The target is a GIY-YIG nuclease family protein from Planctomycetota, possibly a single domain of it.

Target sequence: MENSGIYFITCECFGAKFVKVGRSTDVASRRRELQCGCPFELVIEYVQPVDEEEAIMQERRYRAKLRSLLQRIQQADAWQLSASENLMPRWFPFVGEIEAHVLELKNEESPESSVATDQQAMLF

Starting nanobody, numbered sequentially along the chain: QVQLQESGGGLVQAGGSLRLSCAASGNISNINANGWYRQAPGKEREFVAGIVAGLTNYADSVKGRFTISRDNAKNTVYLQMNSLKPEDTAVYYCAAATSDMTNLYWGQGTQVTVSS

The two are predicted to dock like this:
């Protein structure tokens, strides 16, 4: 897995999985920083390698995309996200279209790994 | 600082029902994630049920029998336990987390005993 670029880090909180998008030139070190302040195990789900200059724009694009997908999930009445948006800054629920989008990015980088894992098959 | 207080535990016969409550007090404005765990003697604490921003999750061993819910007006989380089995005997702990995922709080626990 790449260690520099746009990262997608997940955690599991009371059975629900969330994803955070960010950028770093040392994603392993960034995960450790985040882990120090988080009682839930953080997992690096995916790292997209991009130049530092491009990373700023790409991070904004991904964050905006996840916000738009979040609105679609909220409109489906399957999930109440007001508390997540108000109280979970930059953590997005790793379900539905948000989960699918992140997994799609992973598969684009590794077409031969398109076979679903047990983890992916068991997520909400 | 957040305090969690469980109630509703007790002794019940197999097949019976109990409803646990977990009332939250203190600086609770940032609490939007709640869960129930249980610990039987000699075992590690295990996940039972969670409710995070309205999304519910259950351990396989309790699916279809237990229901977690939250009353935001009362700042109280419930665990409805139906079709209880002796294997459900444990101390049940409620848990709460801040939405920024930086704090995790635990209650003191309530004993649930299911007799055969």
């Amino acid at each position: 897995m790449e260690n520099s670029g746009i990262y997608f880090i997940t955690c599991e909180c009371f059975g629900a999985k969330f994803v955070k998008v960010g950028r770093s030139t040392d994603v392993a070190s960034r995960r450790r920083e985040l882990q120090c302040g988080c009682p839930f195990e953080l997992v690096i789900e995916y790292v997209q390698p991009v130049d530092e200059e491009e990373a700023i724009m790409q991070e904004r694009r991904y964050r905006a995309k996840l916000r738009s997908l979040l609105q679609r999930i909220q409109q489906a009445d399957a999930w109440q996200l007001s508390a997540s948006e108000n109280l979970m800054p930059r953590w997005f629920p790793f379900v539905g279209e948000i989960e699918a989008h992140v997994l799609e990015l992973k598969n684009e980088e590794s077409p031969e790994s398109s076979v679903a894992t047990d983890q992916q098959a068991m997520l909400f | 600082q957040v305090q969690l207080q469980e109630s509703g535990g007790g002794l019940v016969q197999a097949g019976g029902s109990l409803r646990l409550s977990c009332a939250a007090s203190g600086n609770i404005s940032n609490i939007n994630a709640n869960g129930w765990y249980r610990q039987a003697p000699g075992k590690e604490r295990e996940f039972v049920a969670g409710i995070v921003a309205g999304l519910t999750n259950y351990a396989d061993s309790v699916k279809g029998r237990f229901t977690i819910s939250r009353d935001n007006a009362k700042n109280t989380v419930y665990l409805q336990m139906n079709s209880l089995k002796p294997e459900d005997t444990a101390v049940y702990y409620c848990a709460a987390a801040t939405s920024d995922m930086t704090n995790l709080y635990w209650g003191q626990g309530t004993q649930v005993t299911v007799s055969s």

All structures and effects on binding are computed estimates, not measurements.

## Candidate 1

A95Y+A97L replaces CDR3 alanines that both pack against target Phe14, with Ala97 also reaching Phe40. Introduced into the starting design, the first baseline, the pair produces a large predicted loss in binding. No reliable pose emerges, probably because the space beside Phe14 cannot hold one or both larger side chains.

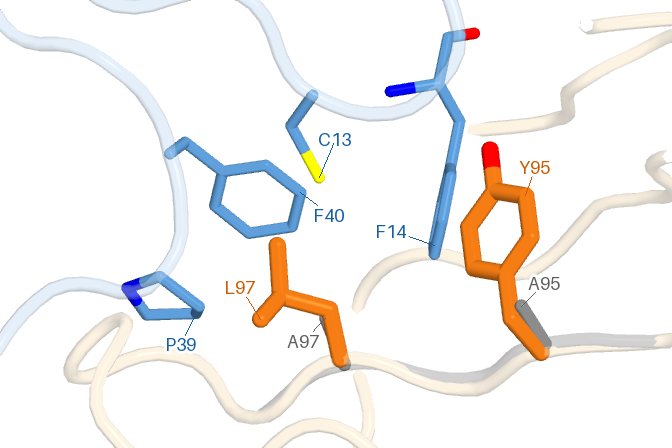
A95Y+A97L overlaid on the earlier pose near target Phe14 and Phe40, with old side chains gray, new ones orange and target residues blue. Throughout, dashed lines are the polar contacts of just the one model drawn; the text goes by what most predictions agree on, which may be fewer bonds.

## Candidate 2

In N34Y+M101F+T102E, CDR3 Met101 starts against a hydrophobic patch of target Cys11, Cys13, Phe18, Phe40, Met88 and Trp91. Asn34 in CDR1 only grazes target Phe14, and Thr102 grazes Gly37 and Pro39. Given these substitutions, the model expects improved binding, and they enter the baseline. Phe101 keeps all of methionine's partners, Glu102 packs against target Gly37, and Tyr34 remains peripheral. A rigid ring plausibly suits the aromatic-rich patch, although its contribution is not isolated.

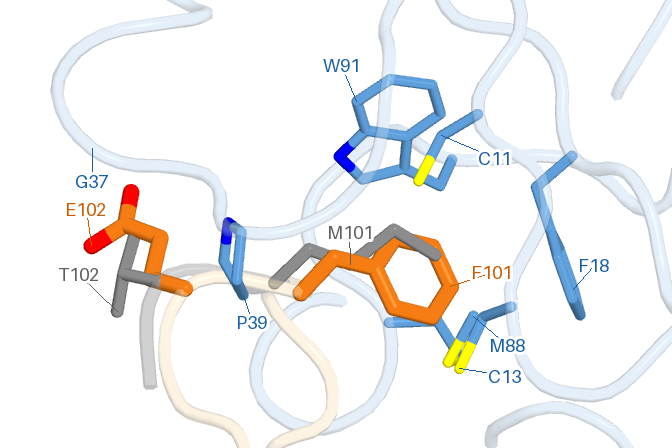
M101F and T102E near target Phe18, Gly37, Met88 and Trp91.

## Candidate 3

G54D+E102Y changes a CDR2 glycine that brushes target Trp79 and the glutamate lying against target Gly37. Calculations indicate that the pair is roughly neutral toward complex formation, so the baseline stands. Asp54 packs against Trp79, while Tyr102 contacts target Leu34, Gly37 and Cys38 and hydrogen-bonds to the Leu34 backbone. Why these added contacts bring no benefit is unclear.

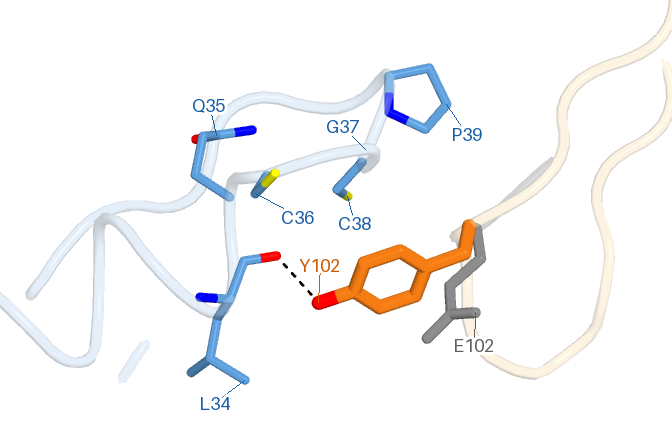
E102Y beside target Leu34, Gly37 and Cys38.

## Candidate 4

D100E+L104Y alters CDR3, where Asp100 rests on target Pro89 and Leu104 on Phe14, Pro39 and Phe40. Evaluated against the target, the variant shows a large loss in predicted affinity. Glu100 gains a salt bridge to target Arg90 and a hydrogen bond to Trp91, but Tyr104 retains only Pro39. The lost hydrophobic packing may outweigh the new polar contacts.

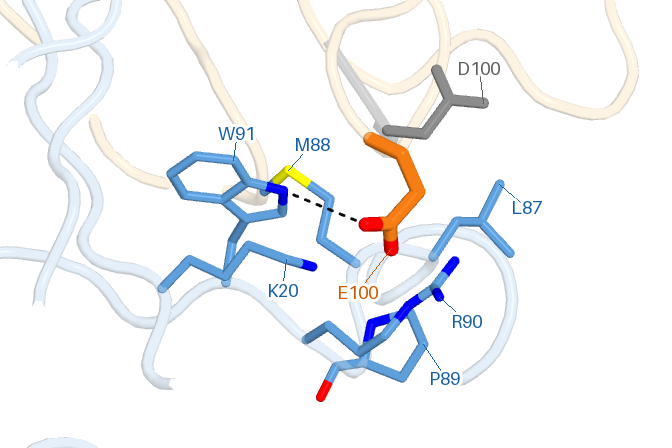
D100E near target Pro89, Arg90 and Trp91.

## Candidate 5

G35S+S99G+F101Y changes Phe101 in the hydrophobic patch, Gly35 at the edge of target Phe14, and Ser99, which skims target Asn86 to Pro89. Introduced into the baseline, the set produces a large computed loss in binding. The pose is too uncertain to assign contacts. A buried hydroxyl at 101, crowding at 35 or a looser CDR3 could each contribute.

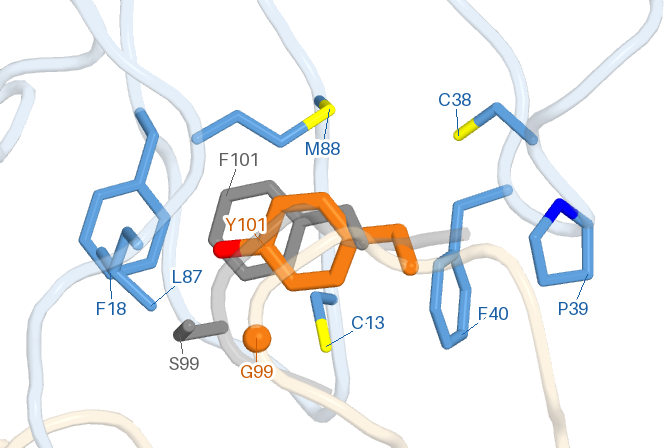
F101Y and S99G near target Phe18, Phe40, Leu87 and Met88.

## Candidate 6

In N32L+A53I, CDR1 Asn32 starts in faint contact with target Leu87 and Met88. CDR2 Ala53 packs against target Leu81 and makes a backbone hydrogen bond to Trp79. Given this pair, the model expects stronger binding, and it is carried forward. Both new side chains pack against target Leu87, as does binder Ser99, and binder Asp100 forms a backbone-to-backbone hydrogen bond with it. Aliphatic groups probably cover this leucine and help seat its segment against CDR3.

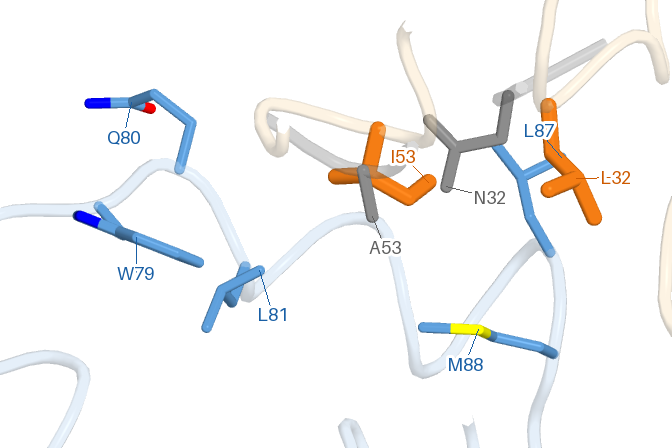
A53I and N32L near target Trp79, Leu81, Leu87 and Met88.

## Candidate 7

F101M+L104F restores methionine in the hydrophobic patch and replaces the leucine against target Phe14, Pro39 and Phe40. Calculations indicate that this strongly disfavors complex formation. Phe104 keeps those partners and adds target Cys38, but Met101 holds only Cys13, Phe18 and Trp91. The pose shifts and binder Leu32 leaves target Leu87, suggesting that the reshaped CDR3 fits at the expense of other loops.

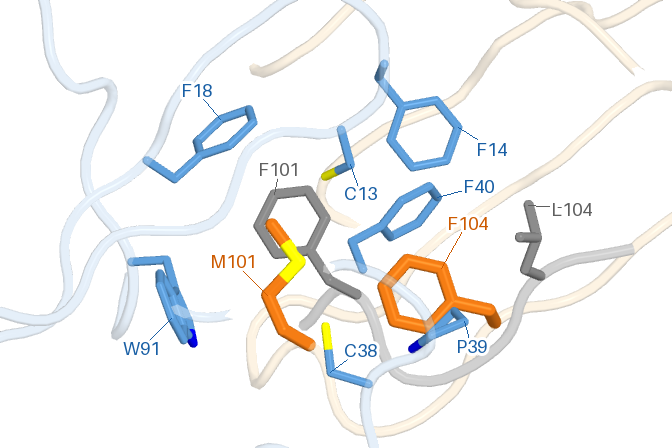
F101M and L104F near target Phe14, Phe18, Phe40 and Trp91.

## Candidate 8

N30V+L32N+E102I replaces Leu32, which packs against target Leu87, and the marginal Asn30 and Glu102, near target Leu87 and Gly37 respectively. The variant shows a loss in predicted affinity. Ile102 packs against Gly37, but Val30 makes no lasting contact and Asn32 merely brushes target Ser84 and Glu85. Binder Asp100 also loses its hydrogen bond to Leu87, consistent with a role for Leu32 in holding that segment.

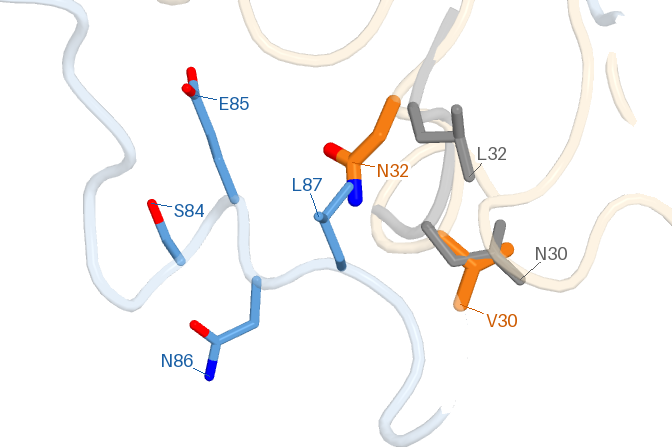
L32N and N30V near target Ser84 to Leu87.

## Candidate 9

Y34W+V52S+L55I changes the peripheral Tyr34 and two CDR2 residues: Val52 on target Cys13, Phe14, Ala16 and Phe18, and Leu55 on Phe18 and Trp79. Introduced into the baseline, the set produces little net change in predicted binding and is not retained. The pose shifts, with Trp34 still peripheral, Ser52 keeping only Phe18, and Ile55 moving to target Ala16, Pro93 and Val95. New contacts may offset those lost.

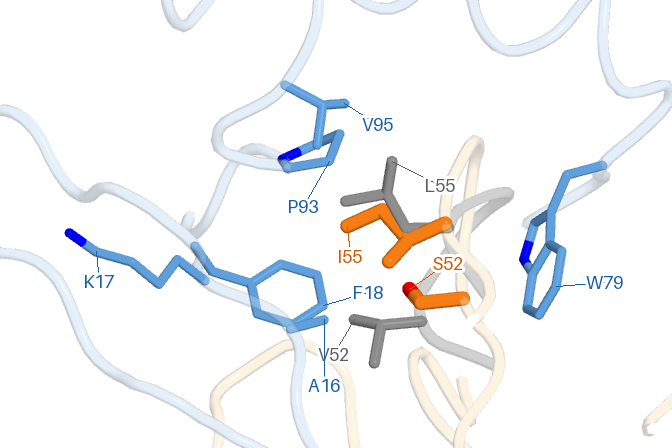
L55I and V52S, with the old binder overlaid on the new pose, near target Ala16, Phe18, Pro93 and Val95.

## Candidate 10

L55F+N103W enlarges the leucine against target Phe18 and Trp79 and a CDR3 asparagine that skims target Pro39. Given this pair, the model expects greatly diminished binding. Trp103 finds no stable partner, Phe55 reaches only target Val95, and binder Leu32 and Val52 lose contacts in a shifted pose. The added bulk may displace the binder.

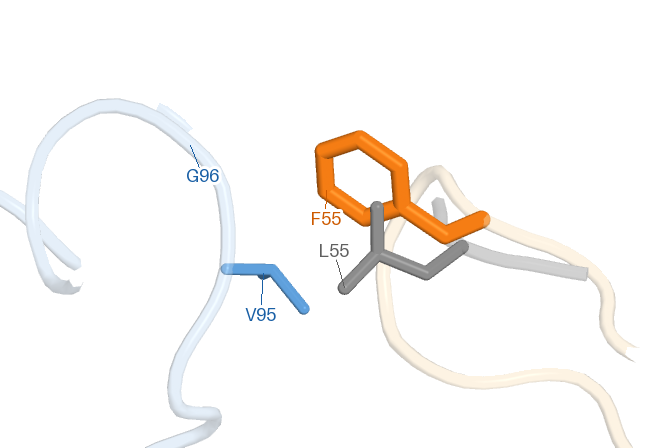
L55F, with the old binder overlaid on the new pose, near target Val95 and Gly96.

## Candidate 11

N57T+F101L alters CDR2 Asn57, against target Gly15 and Ala16, and Phe101 in the hydrophobic patch. Calculations indicate that the pair disfavors complex formation. Thr57 keeps only Gly15, Leu101 no longer reaches target Cys11, and the Asp100 hydrogen bond to target Leu87 disappears. Leucine may fill the patch less completely than phenylalanine.

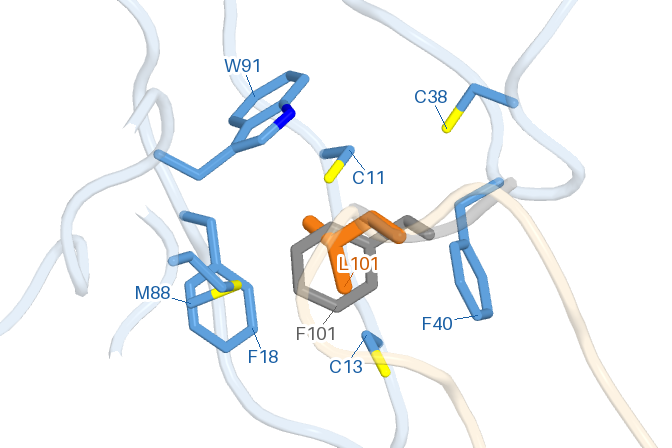
F101L near target Cys11, Phe18, Phe40 and Trp91.

## Candidate 12

A96G+F101Y again changes Phe101 in the patch, alongside Ala96, which grazes target Phe14. The variant shows a large loss in predicted affinity and has no dependable pose. Both Tyr101 candidates behave this way, suggesting that the patch tolerates a hydroxyl poorly, though each also introduces a glycine into CDR3.

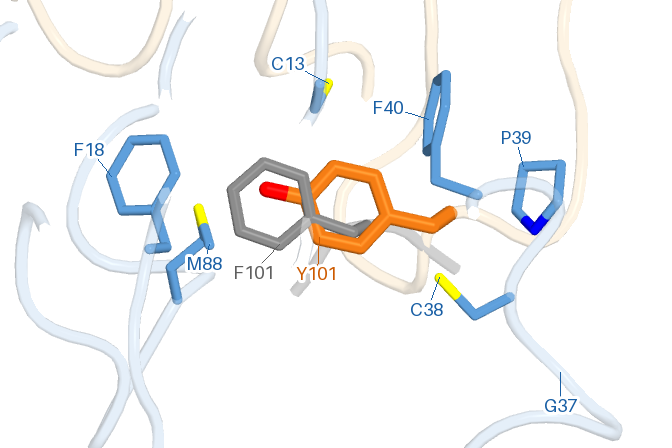
F101Y near target Cys13, Phe18, Phe40 and Met88.

## Candidate 13

I53L+F101M replaces the isoleucine against target Leu87 and the phenylalanine in the patch. Introduced into the baseline, the pair produces a predicted loss in binding. Leu53 packs against target Trp79 and Leu81 instead, Met101 misses Met88, and binder Leu32 also leaves Leu87. Side-chain shape appears to matter even among hydrophobic residues.

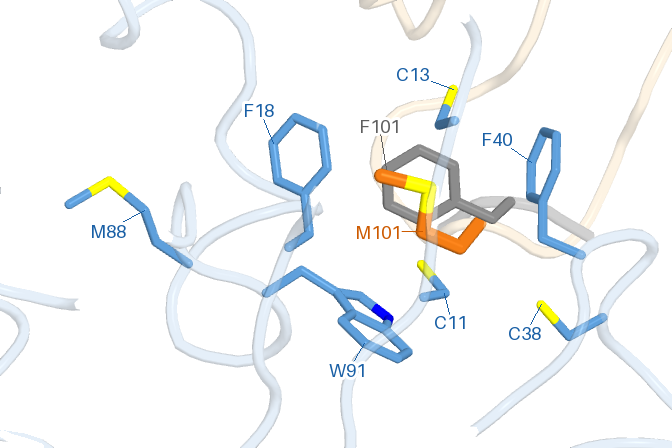
F101M near target Cys11, Phe18, Met88 and Trp91.

## Candidate 14

A33G+T56I trims a CDR1 alanine that packs against target Phe14 and replaces a CDR2 threonine with no consistent target contact. Given this pair, the model expects improved binding, and it joins the baseline. Gly33 only grazes Phe14, and Ile56 still has no partner. Elsewhere, binder Leu32 gains target Met88, Leu55 takes over target Ala16 from Asn57, and Asn57 hydrogen-bonds to the target Gly15 backbone. The benefit is probably indirect, through slight resettling of the loops.

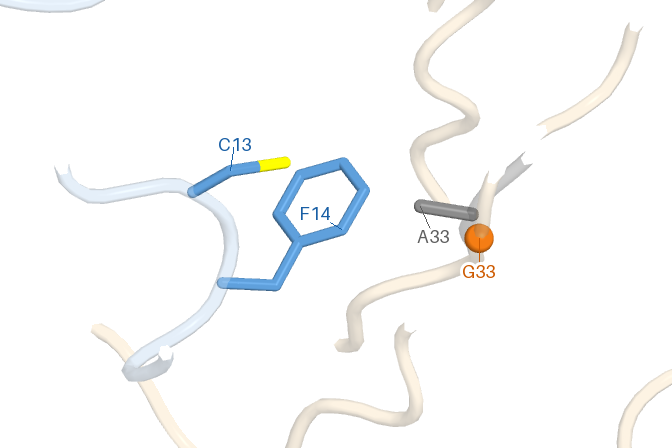
A33G beside target Cys13 and Phe14.

## Candidate 15

N30D+I31V changes CDR1 residues that only brush target Leu87. Calculations indicate that the pair is about neutral toward complex formation, and the baseline is kept. Binder Leu32 loses target Met88, but both new residues stay marginal, which likely explains the tolerance.

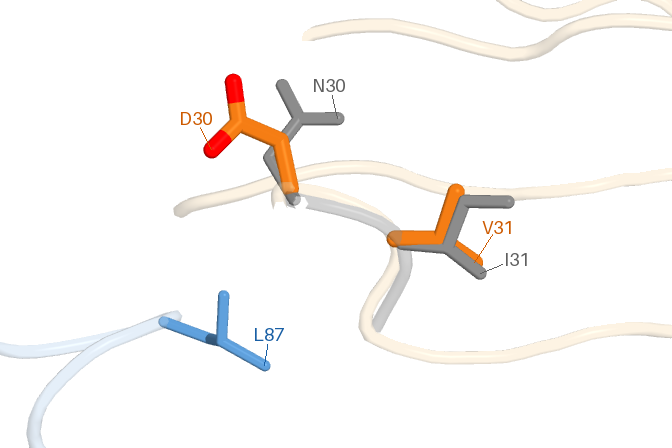
N30D and I31V beside target Leu87.

## Candidate 16

A96P+L104F changes Ala96, at the fringe of target Phe14, and Leu104, against Phe14, Pro39 and Phe40. The variant shows a large loss in predicted affinity. Pro96 stays marginal and Phe104 only skims Pro39, while a new salt bridge from binder Asp100 to target Arg90 fails to compensate. Every aromatic tried at 104 accompanies a large loss, suggesting that leucine fits better, though proline may also distort CDR3 here.

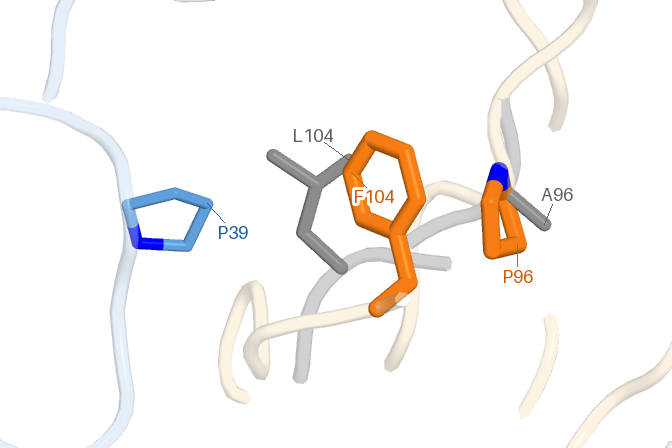
L104F and A96P, with the old binder overlaid on the new pose, near target Pro39.

## Candidate 17

G35N+S99G replaces the glycine bordering target Phe14 and the serine now packed against target Leu87. Introduced into the baseline, the pair produces a large computed loss in binding, with no trustworthy pose. As in candidate 5, crowding near Phe14 cannot be separated from added CDR3 flexibility.

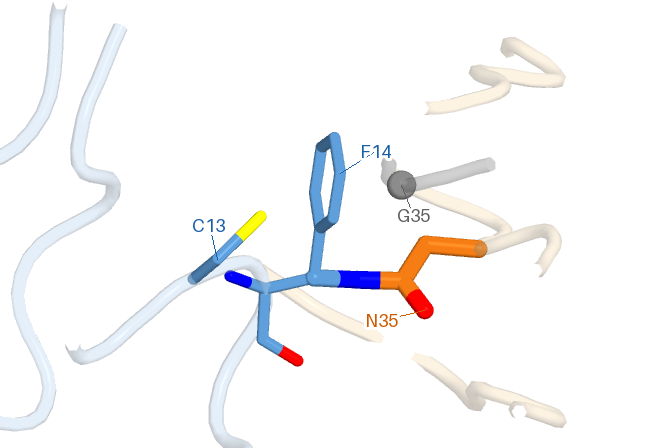
G35N beside target Cys13 and Phe14.

## Candidate 18

Y34R+I53T changes Tyr34, in slight contact with target Phe14, and Ile53, now against target Phe18, Trp79, Leu81 and Met88. Given this pair, the model expects greatly diminished binding. Arg34 remains peripheral, while Thr53 hydrogen-bonds to Trp79 but loses Met88, and binder Asp100 releases target Leu87 and Pro89. A smaller polar residue may suit this nonpolar surface poorly, and the charge at 34 may also cost.

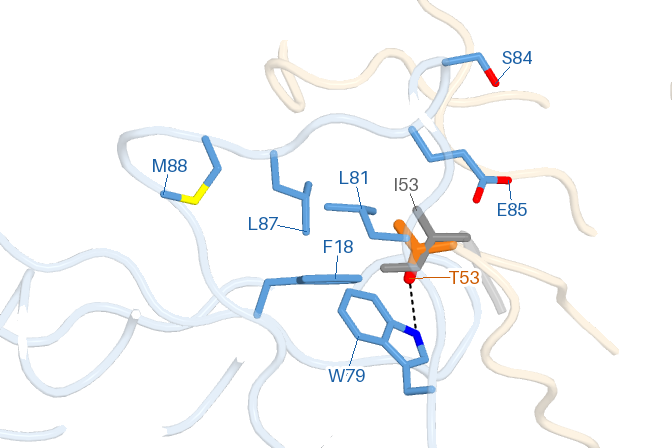
I53T near target Phe18, Trp79, Leu81 and Met88.

## Final design and target preferences

The best design is candidate 14, carrying N32L+A33G+N34Y+A53I+T56I+M101F+T102E. It has a confidently modelled interface and is predicted to bind far better than the start.

Final sequence: QVQLQESGGGLVQAGGSLRLSCAASGNISNILGYGWYRQAPGKEREFVAGIVIGLINYADSVKGRFTISRDNAKNTVYLQMNSLKPEDTAVYYCAAATSDFENLYWGQGTQVTVSS

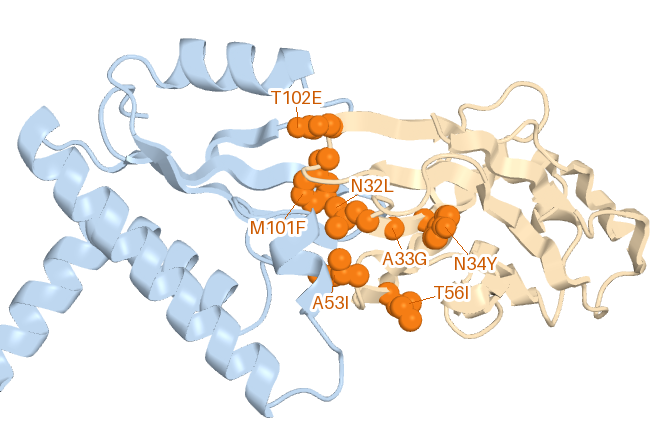
The final complex, with the target pale blue, the binder pale orange and side chains that differ from the start as orange spheres.

The predictions favor closely fitted hydrophobic packing, although no substitution is tested alone. Binder Phe101 suits the patch formed by target Cys11, Cys13, Phe18, Phe40, Met88 and Trp91. Target Phe14 is enclosed by binder framework Tyr37 and Phe47 together with Val52, Ala95, Ala97 and Leu104. Around it, the predictions favor small residues at binder positions 33, 35, 95 and 97, and leucine at 104.

Aliphatic binder residues Leu32, Ile53 and Leu55 together cover target Phe18, Trp79, Leu81, Leu87 and Met88. Binder Ser99 and the Asp100 backbone hold target Leu87, and Asn57 hydrogen-bonds to the target Gly15 backbone. Binder positions 30, 31, 54 and 102 appear more permissive.

The predictions disfavor candidates with bulk at binder positions 95 and 97, aromatics at 55 or 104, tyrosine at 101, polar residues at 32 or 53, or new glycines in CDR3. Extra salt bridges and hydrogen bonds do not appear to repay the loss of hydrophobic packing.